The target is a eukaryotic methionine aminopeptidase, an enzyme that removes the first methionine from new proteins. The site is a short stretch of strand and its surrounding loops, and the binder is an 88-residue helical minibinder. All structures and binding outcomes here are predictions from modelling, not measurements.

Target sequence: MRKGCRLAREVLDIAAAAAKPGVTTDYIDEVVHKACIERSSYPSPLNYNHFPKSCCTSVNEVICHGIPDQRILIDGDILNIDISLFHEGYHADLNETYYIGDRAKADPDNVRVVEAARECLEEAIKAVKPGVLIREFGNIIEKHAKKKNCSVIRTYCGHGINKLFHCAPNVPHYAKNKAIGECKPGMTFTIEPMIALGKYRDITWPDNWTSTTIDGKRTAQFEHTLLVTEDGVEILTARRDDSPGGALPMPMPEVSNGKAADA

Starting binder: QYLTYEQQYIIMKALYKYMKEEGIDFDKVDDKVLAEVADDDDDEDEDSGQGFVKKLAKKLKRKGYKVDKMTVDELIEEMKKEVKEFAK

Modelled complex:
């Protein structure tokens, strides 16, 4: 499982590097599909309940499950790329939200929602250890989201992951949820908070996949596949030293001339 | 008898536009609709716009409307009336 998660991180980083103004989300899907095949891995979303593509690309107000298509990325967009792959009998799953172009990074609302999502995931991961109740992660996440004047999407949750793509436990990201279970050594699951600038109410397109905010305000998401260890957590999909400019908020000028990147 | 997911989407978009034009708070109306429809369904769609439309359809059925024989446009018009009543 660790190897598959490292490969999934590689695929996401490759996809993020391709995510520029002027490319379609379908081009990103092509990049992801080829990168999975090159790594002897099957893209988990392809044909999963009839999902027609190899990854999810969720732009702006799209919360999750965006289907790669002819949508051209423009300067000012924010884009979530969600990578799942099946490698040697196990699934891996991660996602990140990226700024597309300089206008996206210059918008303080984009920065607020993207950073809130990244920080919500980070705060939840800090709490992962044996004995922690699954329902506690939603309390941590929503507390932080409220500090940032953001809301937490309720319809979609983190999930157990292993030989099955989605299994128990169900991991809600909102406070006062009714999730059952506790963290035990050897458990593998995702935490993947979706954070909105506006209200948390969602609606699904007639394609039965694409979920958006009803109010049309922007959202961001970050996800890791996690392993509960004997005394804490291992982030199986952790960013690598060579993970390129998708990290948010990243000061793009400090990396632009390569001086910082030679480490 | 139950609306398709596409019909629920179309209806929700129309109702949301109506509520916005009328200054009606969707969340407050949804809370009242949920309280009145008092049902042990699984909550899967409780927070979604499609879930809101399903709850309104249940209310109309309880009032004697033949929801499965109504057009999308007819449902939208009746559901606007319900939303306005809940907003009082």
């Amino acid at each position: 499982m660790r190897k598959g998660c490292r490969l999934a991180r590689e695929v996401l980083d490759i996809a993020a590097a391709a995510a520029k103004p002027g490319v379609t989300t379908d081009y990103i899907d092509e990049v992801v599909h080829k990168a999975c095949i090159e790594r002897s891995s099957y893209p988990s979303p392809l044909n999963y309940n009839h999902f027609p593509k190899s990854c999810c690309t969720s732009v702006n107000e799209v919360i999750c499950h965006g289907i790669p298509d002819q949508r051209i990325l423009i300067d000012g967009d924010i884009l979530n790329i969600d990578i799942s792959l099946f490698h040697e009998g196990y699934h891996a799953d991660l996602n990140e939200t990226y700024y597309i172009g300089d206008r996206a990074k210059a918008d303080p609302d984009n920065v607020r929602v993207v950073e809130a999502a990244r920080e919500c995931l980070e705060e939840a991961i800090k709490a992962v250890k044996p004995g922690v109740l699954i329902r506690e992660f939603g309390n941590i996440i929503e507390k932080h989201a409220k500090k940032k004047n953001c809301s937490v999407i309720r319809t979609y949750c983190g999930h157990g992951i292993n030989k099955l793509f989605h299994c128990a436990p169900n991991v809600p990201h909102y406070a006062k949820n009714k999730a059952i279970g506790e963290c035990k050594p050897g458990m593998t699951f995702t935490i993947e908070p979706m954070i909105a600038l506006g209200k948390y109410r969602d609606i699904t397109w007639p394609d039965n996949w694409t979920s958006t905010t009803i109010d049309g305000k922007r959202t961001a998401q970050f996800e890791h596949t996690l392993l509960v260890t004997e005394d804490g957590v291992e982030i199986l999909t952790a960013r690598r030293d060579d993970s390129p400019g998708g990290a948010l908020p990243m000061p793009m000028p400090e990396v632009s001339n390569g001086k910082a990147a030679d480490a | 008898q139950y609306l398709t997911y596409e019909q629920q989407y179309i209806i929700m978009k129309a109702l949301y536009k109506y509520m916005k034009e009328e200054g009606i708070d969707f969340d407050k109306v949804d809370d009242k609709v949920l309280a009145e429809v008092a049902d042990d369904d699984d909550d899967e769609d409780e927070d979604s716009g499609q879930g809101f439309v399903k709850k309104l359809a249940k209310k109309l059925k309880r009032k004697g409307y033949k929801v499965d024989k109504m057009t999308v446009d007819e449902l939208i018009e009746e559901m606007k009336k319900e939303v306005k009543e809940f907003a009082k």

The target's strand runs from D202 to T204. Nearby loops offer nonpolar surface (W205, P206, I214) and positive charge (R154, K199, R201). Below, residues numbered above 150 are the target's and all others are the binder's. Each mutant is made from the best design so far, called the parent, and compared with it.

## Mutant 1: positions 6, 9 and 12

How do E6->D, Y9->M and M12->I change affinity for the target?

Result: They probably lower it greatly. In the parent's first helix, E6 touches P206, Y9 lies across I203 through P206, and M12 meets I203 and I214. The mutant cannot be placed reliably on the target. Losing the broad ring and adding a branched side chain may spoil this fit, though the effects cannot be separated.

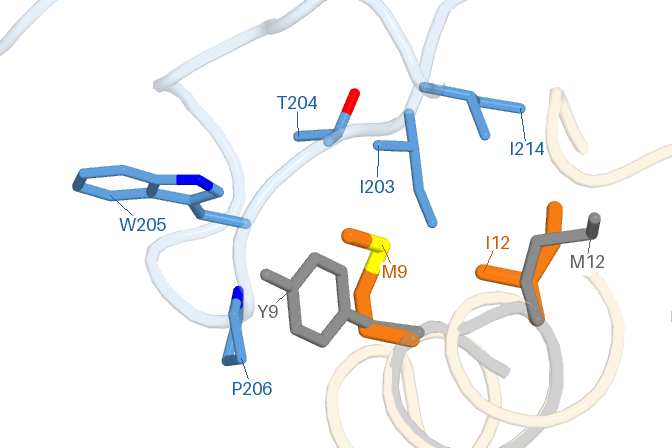
Y9->M and M12->I overlaid on the parent's pose near I203, W205, P206 and I214, with old side chains gray, new ones orange and target residues blue. Throughout, dashed lines are the polar contacts of just the one model drawn; the description keeps to bonds found in a majority of the models.

## Mutant 2: positions 47, 49 and 50

Do D47->E, G49->I and Q50->F disrupt association with the target?

Result: Yes, severe disruption is predicted. The parent's D47 forms a salt bridge with R154, G49 hydrogen-bonds backbone to backbone with D202, and Q50 bonds to the backbone of T204. No dependable binding geometry emerges for the mutant. Bulky isoleucine may crowd the strand, and phenylalanine cannot replace glutamine's hydrogen bond.

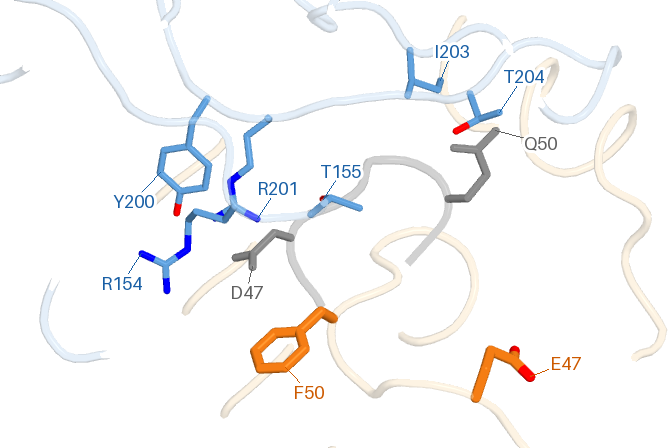
D47->E and Q50->F overlaid on the parent's pose near R154, Y200, I203 and T204.

## Mutant 3: positions 26 and 27

Is the mutant with F26->Y and D27->R a stronger or weaker binder than the parent?

Result: It is predicted to be much weaker. In the parent's second helix, F26 rests against R201 and I214, while D27 forms salt bridges with K199 and R201. The mutant's placement is uncertain, but putting arginine beside these positive residues plausibly turns attraction into repulsion.

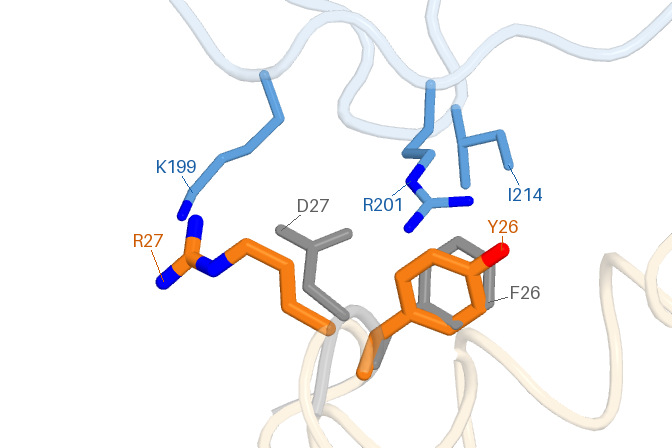
F26->Y and D27->R overlaid on the parent's pose near K199, R201 and I214.

## Mutant 4: positions 6, 27 and 46

How does binding with E6->D, D27->R and E46->Q compare with the parent's?

Result: Modelled binding is weaker, with no trustworthy pose. The parent's E6 touches P206, and E46 only grazes R201. Reversing the charge of D27 next to K199 and R201 is again a suspect, although it is not tested alone.

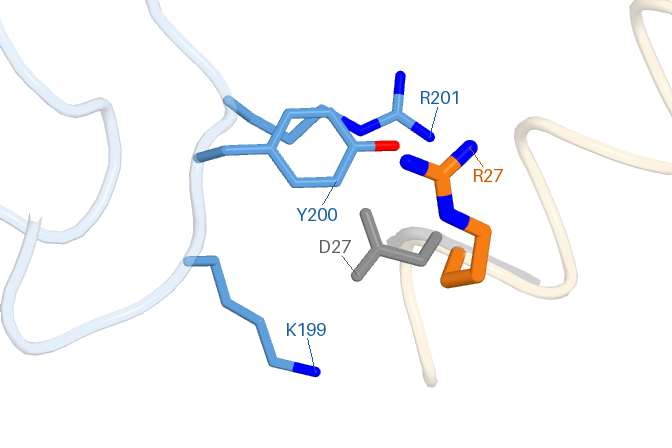
D27->R overlaid on the parent's pose near K199, Y200 and R201.

## Mutant 5: positions 9, 27 and 47

True or false: with Y9->D, D27->R and D47->N, the binder holds less tightly than the parent?

Result: True, predicted binding falls sharply. The mutations remove the ring covering I203 through P206 and the acids paired with K199, R201 and R154. Aspartate seems a poor match for the largely nonpolar patch under position 9, but the modelled complex is too uncertain to show the new contacts.

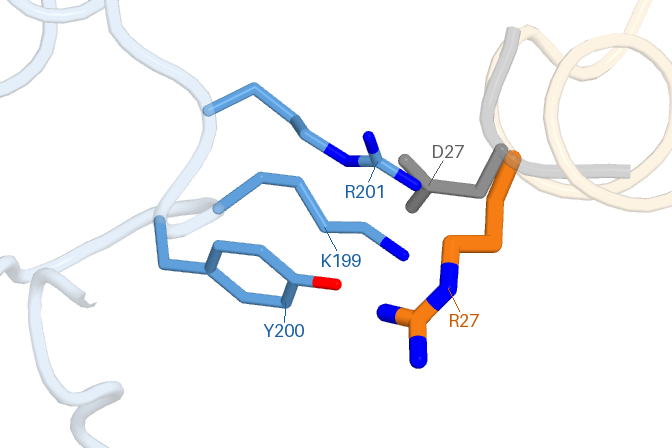
D27->R superimposed on the parent's pose beside K199, Y200 and R201.

## Mutant 6: positions 6, 9 and 47

Can you introduce E6->Y, Y9->Q and D47->I without worrying about losing binding?

Result: No, binding is expected to drop steeply. The original residues touch P206 (E6), I203 through P206 (Y9), and R154 and Y200 (D47), and their replacements cannot be located with confidence. Every mutant lacking Y9 fares much worse, suggesting that its ring matters, though each carries other mutations too.

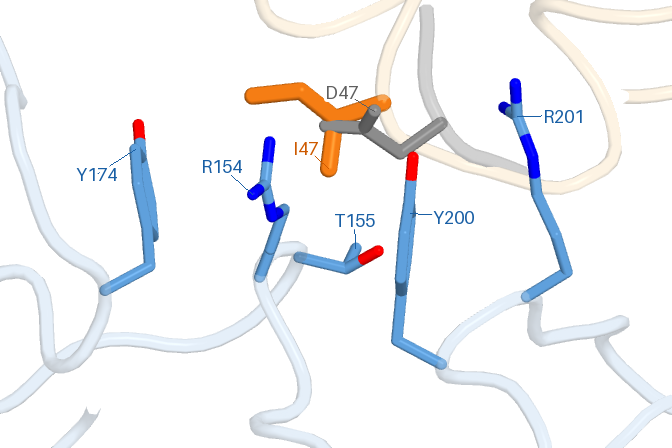
D47->I near R154, Y174 and Y200.

## Mutant 7: positions 43 and 44

What do D43->E and E44->Y do to affinity?

Result: They probably raise it, and this mutant replaces the starting design as parent. Both positions lie in the third helix, and neither touches the target steadily before or after. Nearby, D47 gains a backbone hydrogen bond with D202. The helix may settle differently, but direct contacts do not explain the gain.

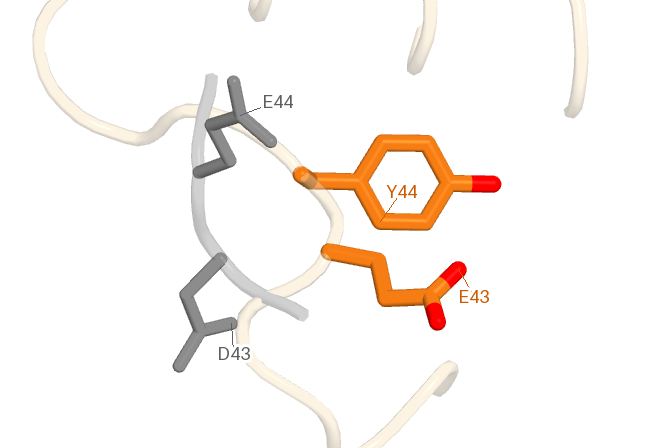
D43->E and E44->Y, with the old binder overlaid on the new pose and no target residue near enough to draw.

## Mutant 8: positions 13, 30 and 47

Do K13->M, D30->W and D47->F disrupt association?

Result: No, they are predicted to promote it, and all are carried forward. M13 rests on I203, which lysine only brushed. W30 gives up a salt bridge with R201 but lies against R201 and I214, while D31 takes over the charge pairing. F47 loses the salt bridge with R154, keeps its other contacts and adds Y174.

Arginine's flat charged group and hydrocarbon stem can both support an aromatic ring. That may explain why these trades pay off together.

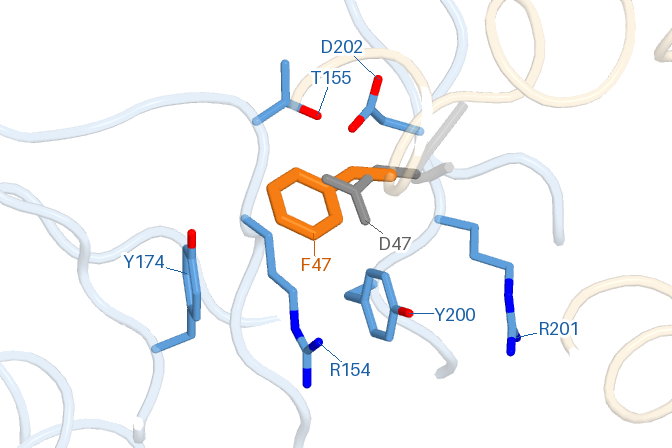
D47->F near R154, Y174, Y200 and D202.

## Mutant 9: positions 6, 7 and 46

Do E6->R, Q7->R and E46->R make a stronger or weaker binder?

Result: A stronger one is predicted, and it becomes the parent. R6 touches P206 as glutamate did, position 7 still has no steady partner, and R46 now grazes Y174. Elsewhere, E43 settles against R154, T155 and C157, while M13 leaves I203 and F47 loses Y200 and its bond to D202. The benefit may therefore come indirectly, through a shifted third helix.

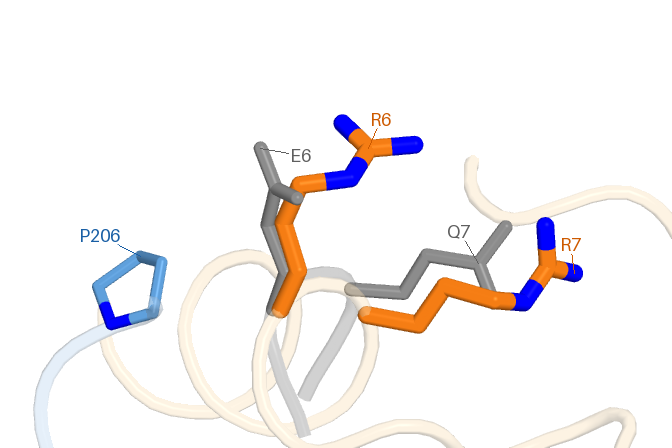
E6->R and Q7->R shown with P206.

## Mutant 10: positions 16, 50 and 66

How does the mutant with Y16->F, Q50->N and K66->D bind compared with the parent?

Result: Its computed binding is about the same, so the parent stays. F16 keeps the contact with I214 and adds D215. N50 gives up glutamine's packing against I203 and T204, but retains the bond to T204's backbone and gains another hydrogen bond to that residue. Position 66, in a loop, has no lasting target contact either way. Small gains and losses may cancel.

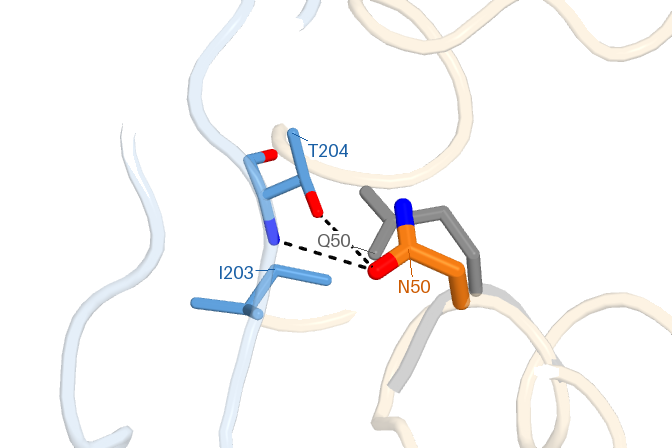
Q50->N beside I203 and T204.

## Mutant 11: positions 26 and 49

True or false: F26->Y and G49->A loosen the binder's hold?

Result: True, modelled binding is weaker, and neither mutation is kept. Y26 touches K199 and I214 as well as R201. A49 meets I203 but loses glycine's backbone bond with D202. Among other shifts, D25 pairs with K199, W30 leaves I214 and R6 leaves P206. The added methyl may disturb the approach to the strand, although Y26 could also contribute.

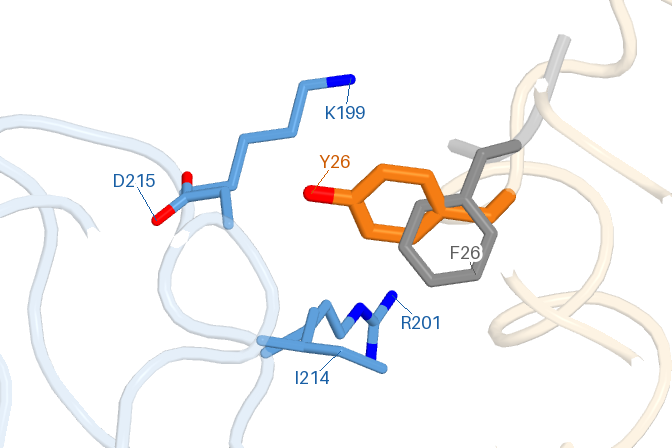
F26->Y near K199, R201, I214 and D215.

## Mutant 12: positions 47 and 50

Can you make F47->T and Q50->T without sacrificing binding?

Result: No, predicted binding drops, so the parent stays. T47 still touches R154 and adds a backbone hydrogen bond to T155, but loses Y174. T50 only skims I203 and T204, with no hydrogen bond. E43 also comes away from R154, T155 and C157. Threonine may lack the reach needed at one or both positions.

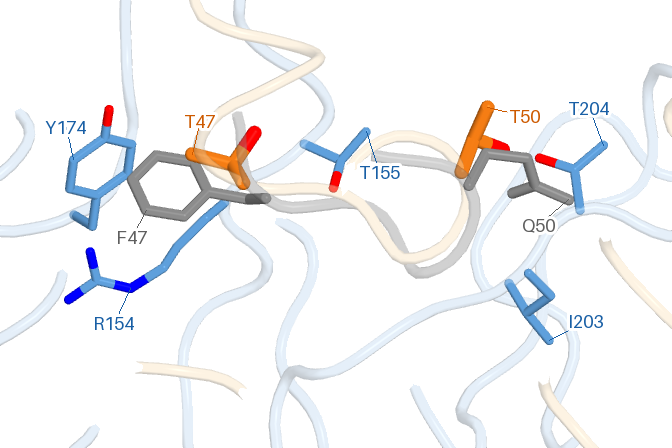
F47->T and Q50->T near R154, T155, Y174, I203 and T204.

## Mutant 13: positions 35 and 50

How do A35->E and Q50->N affect affinity?

Result: They are expected to raise it, and both are kept. N50 again trades packing for extra hydrogen bonding with T204, and Y44 gains contact with T155. Position 35, in the second helix, has no steady target contact before or after. Since mutant 10 also contains Q50->N and only matches this parent, the accompanying mutations seem to matter, and N50 cannot take sole credit.

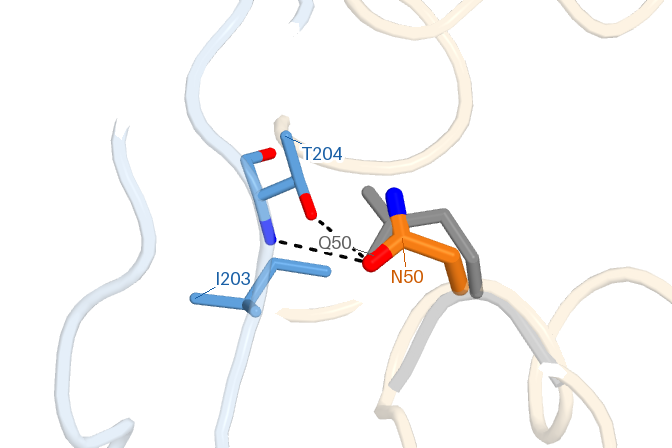
Q50->N next to I203 and T204.

## Mutant 14: positions 47 and 49

Do F47->E and G49->A disrupt association?

Result: Yes, a large loss is predicted, and both are discarded. E47 forms a salt bridge with R154 and touches T155, but loses Y174. A49 keeps the D202 bond this time and contacts I203 and I214, while M12 and W30 both lose I214. The salt bridge may be a poor substitute for the ring, and alanine may displace neighboring side chains even when its backbone bond survives.

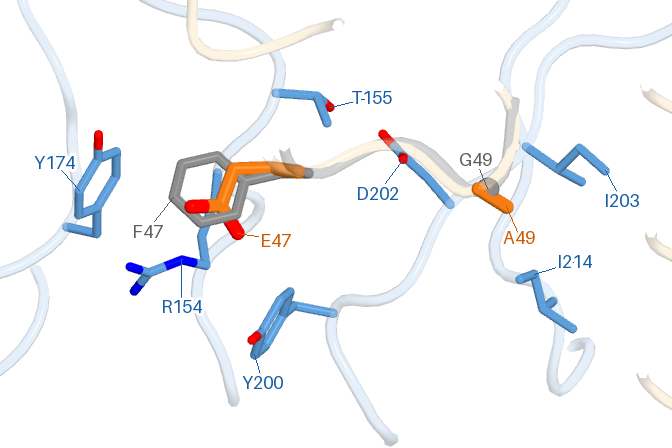
F47->E and G49->A near R154, Y174, D202, I203 and I214.

## What the target favors

Mutant 13 is the best design, with far better predicted binding than the start. It combines the mutations of mutants 7, 8, 9 and 13.

Final binder: QYLTYRRQYIIMMALYKYMKEEGIDFDKVWDKVLEEVADDDDEYDRFSGNGFVKKLAKKLKRKGYKVDKMTVDELIEEMKKEVKEFAK

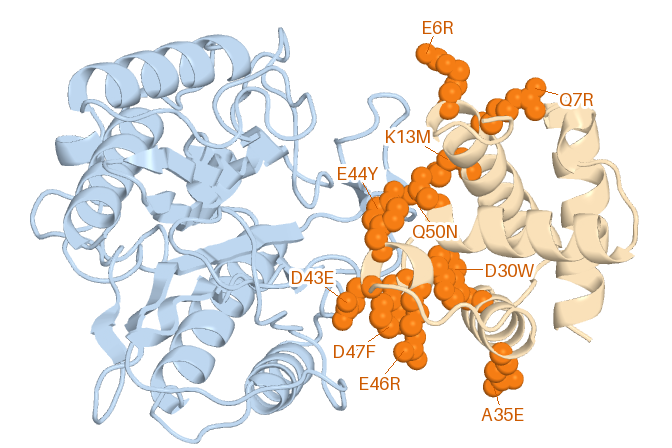
The final complex, with the target pale blue, the binder pale orange and side chains that differ from the start as orange spheres.

The predictions favor aromatic and flexible nonpolar side chains along the first helix: Y5 on T204 and N208, Y9 across I203, W205 and P206, and M12, M13 and Y16 around I214. Along the strand, they favor glycine at position 49, bonded to the backbone of D202, and an amide at position 50, bonded to T204.

Around the positive residues, they favor acids and rings together. D27 pairs with K199 and R201, D31 also pairs with R201, and F26 and W30 lie against that arginine. F47 covers R154 and Y174. In the final model, E43 hydrogen-bonds to N170 and Y174, while Y44 rests on T155 and Y156 and bonds to T204.

The predictions argue against replacing Y9, making position 27 positive, enlarging G49, swapping F47 for threonine or glutamate, or removing the amide at position 50. Each warning is an inference, because every mutant changes several positions at once.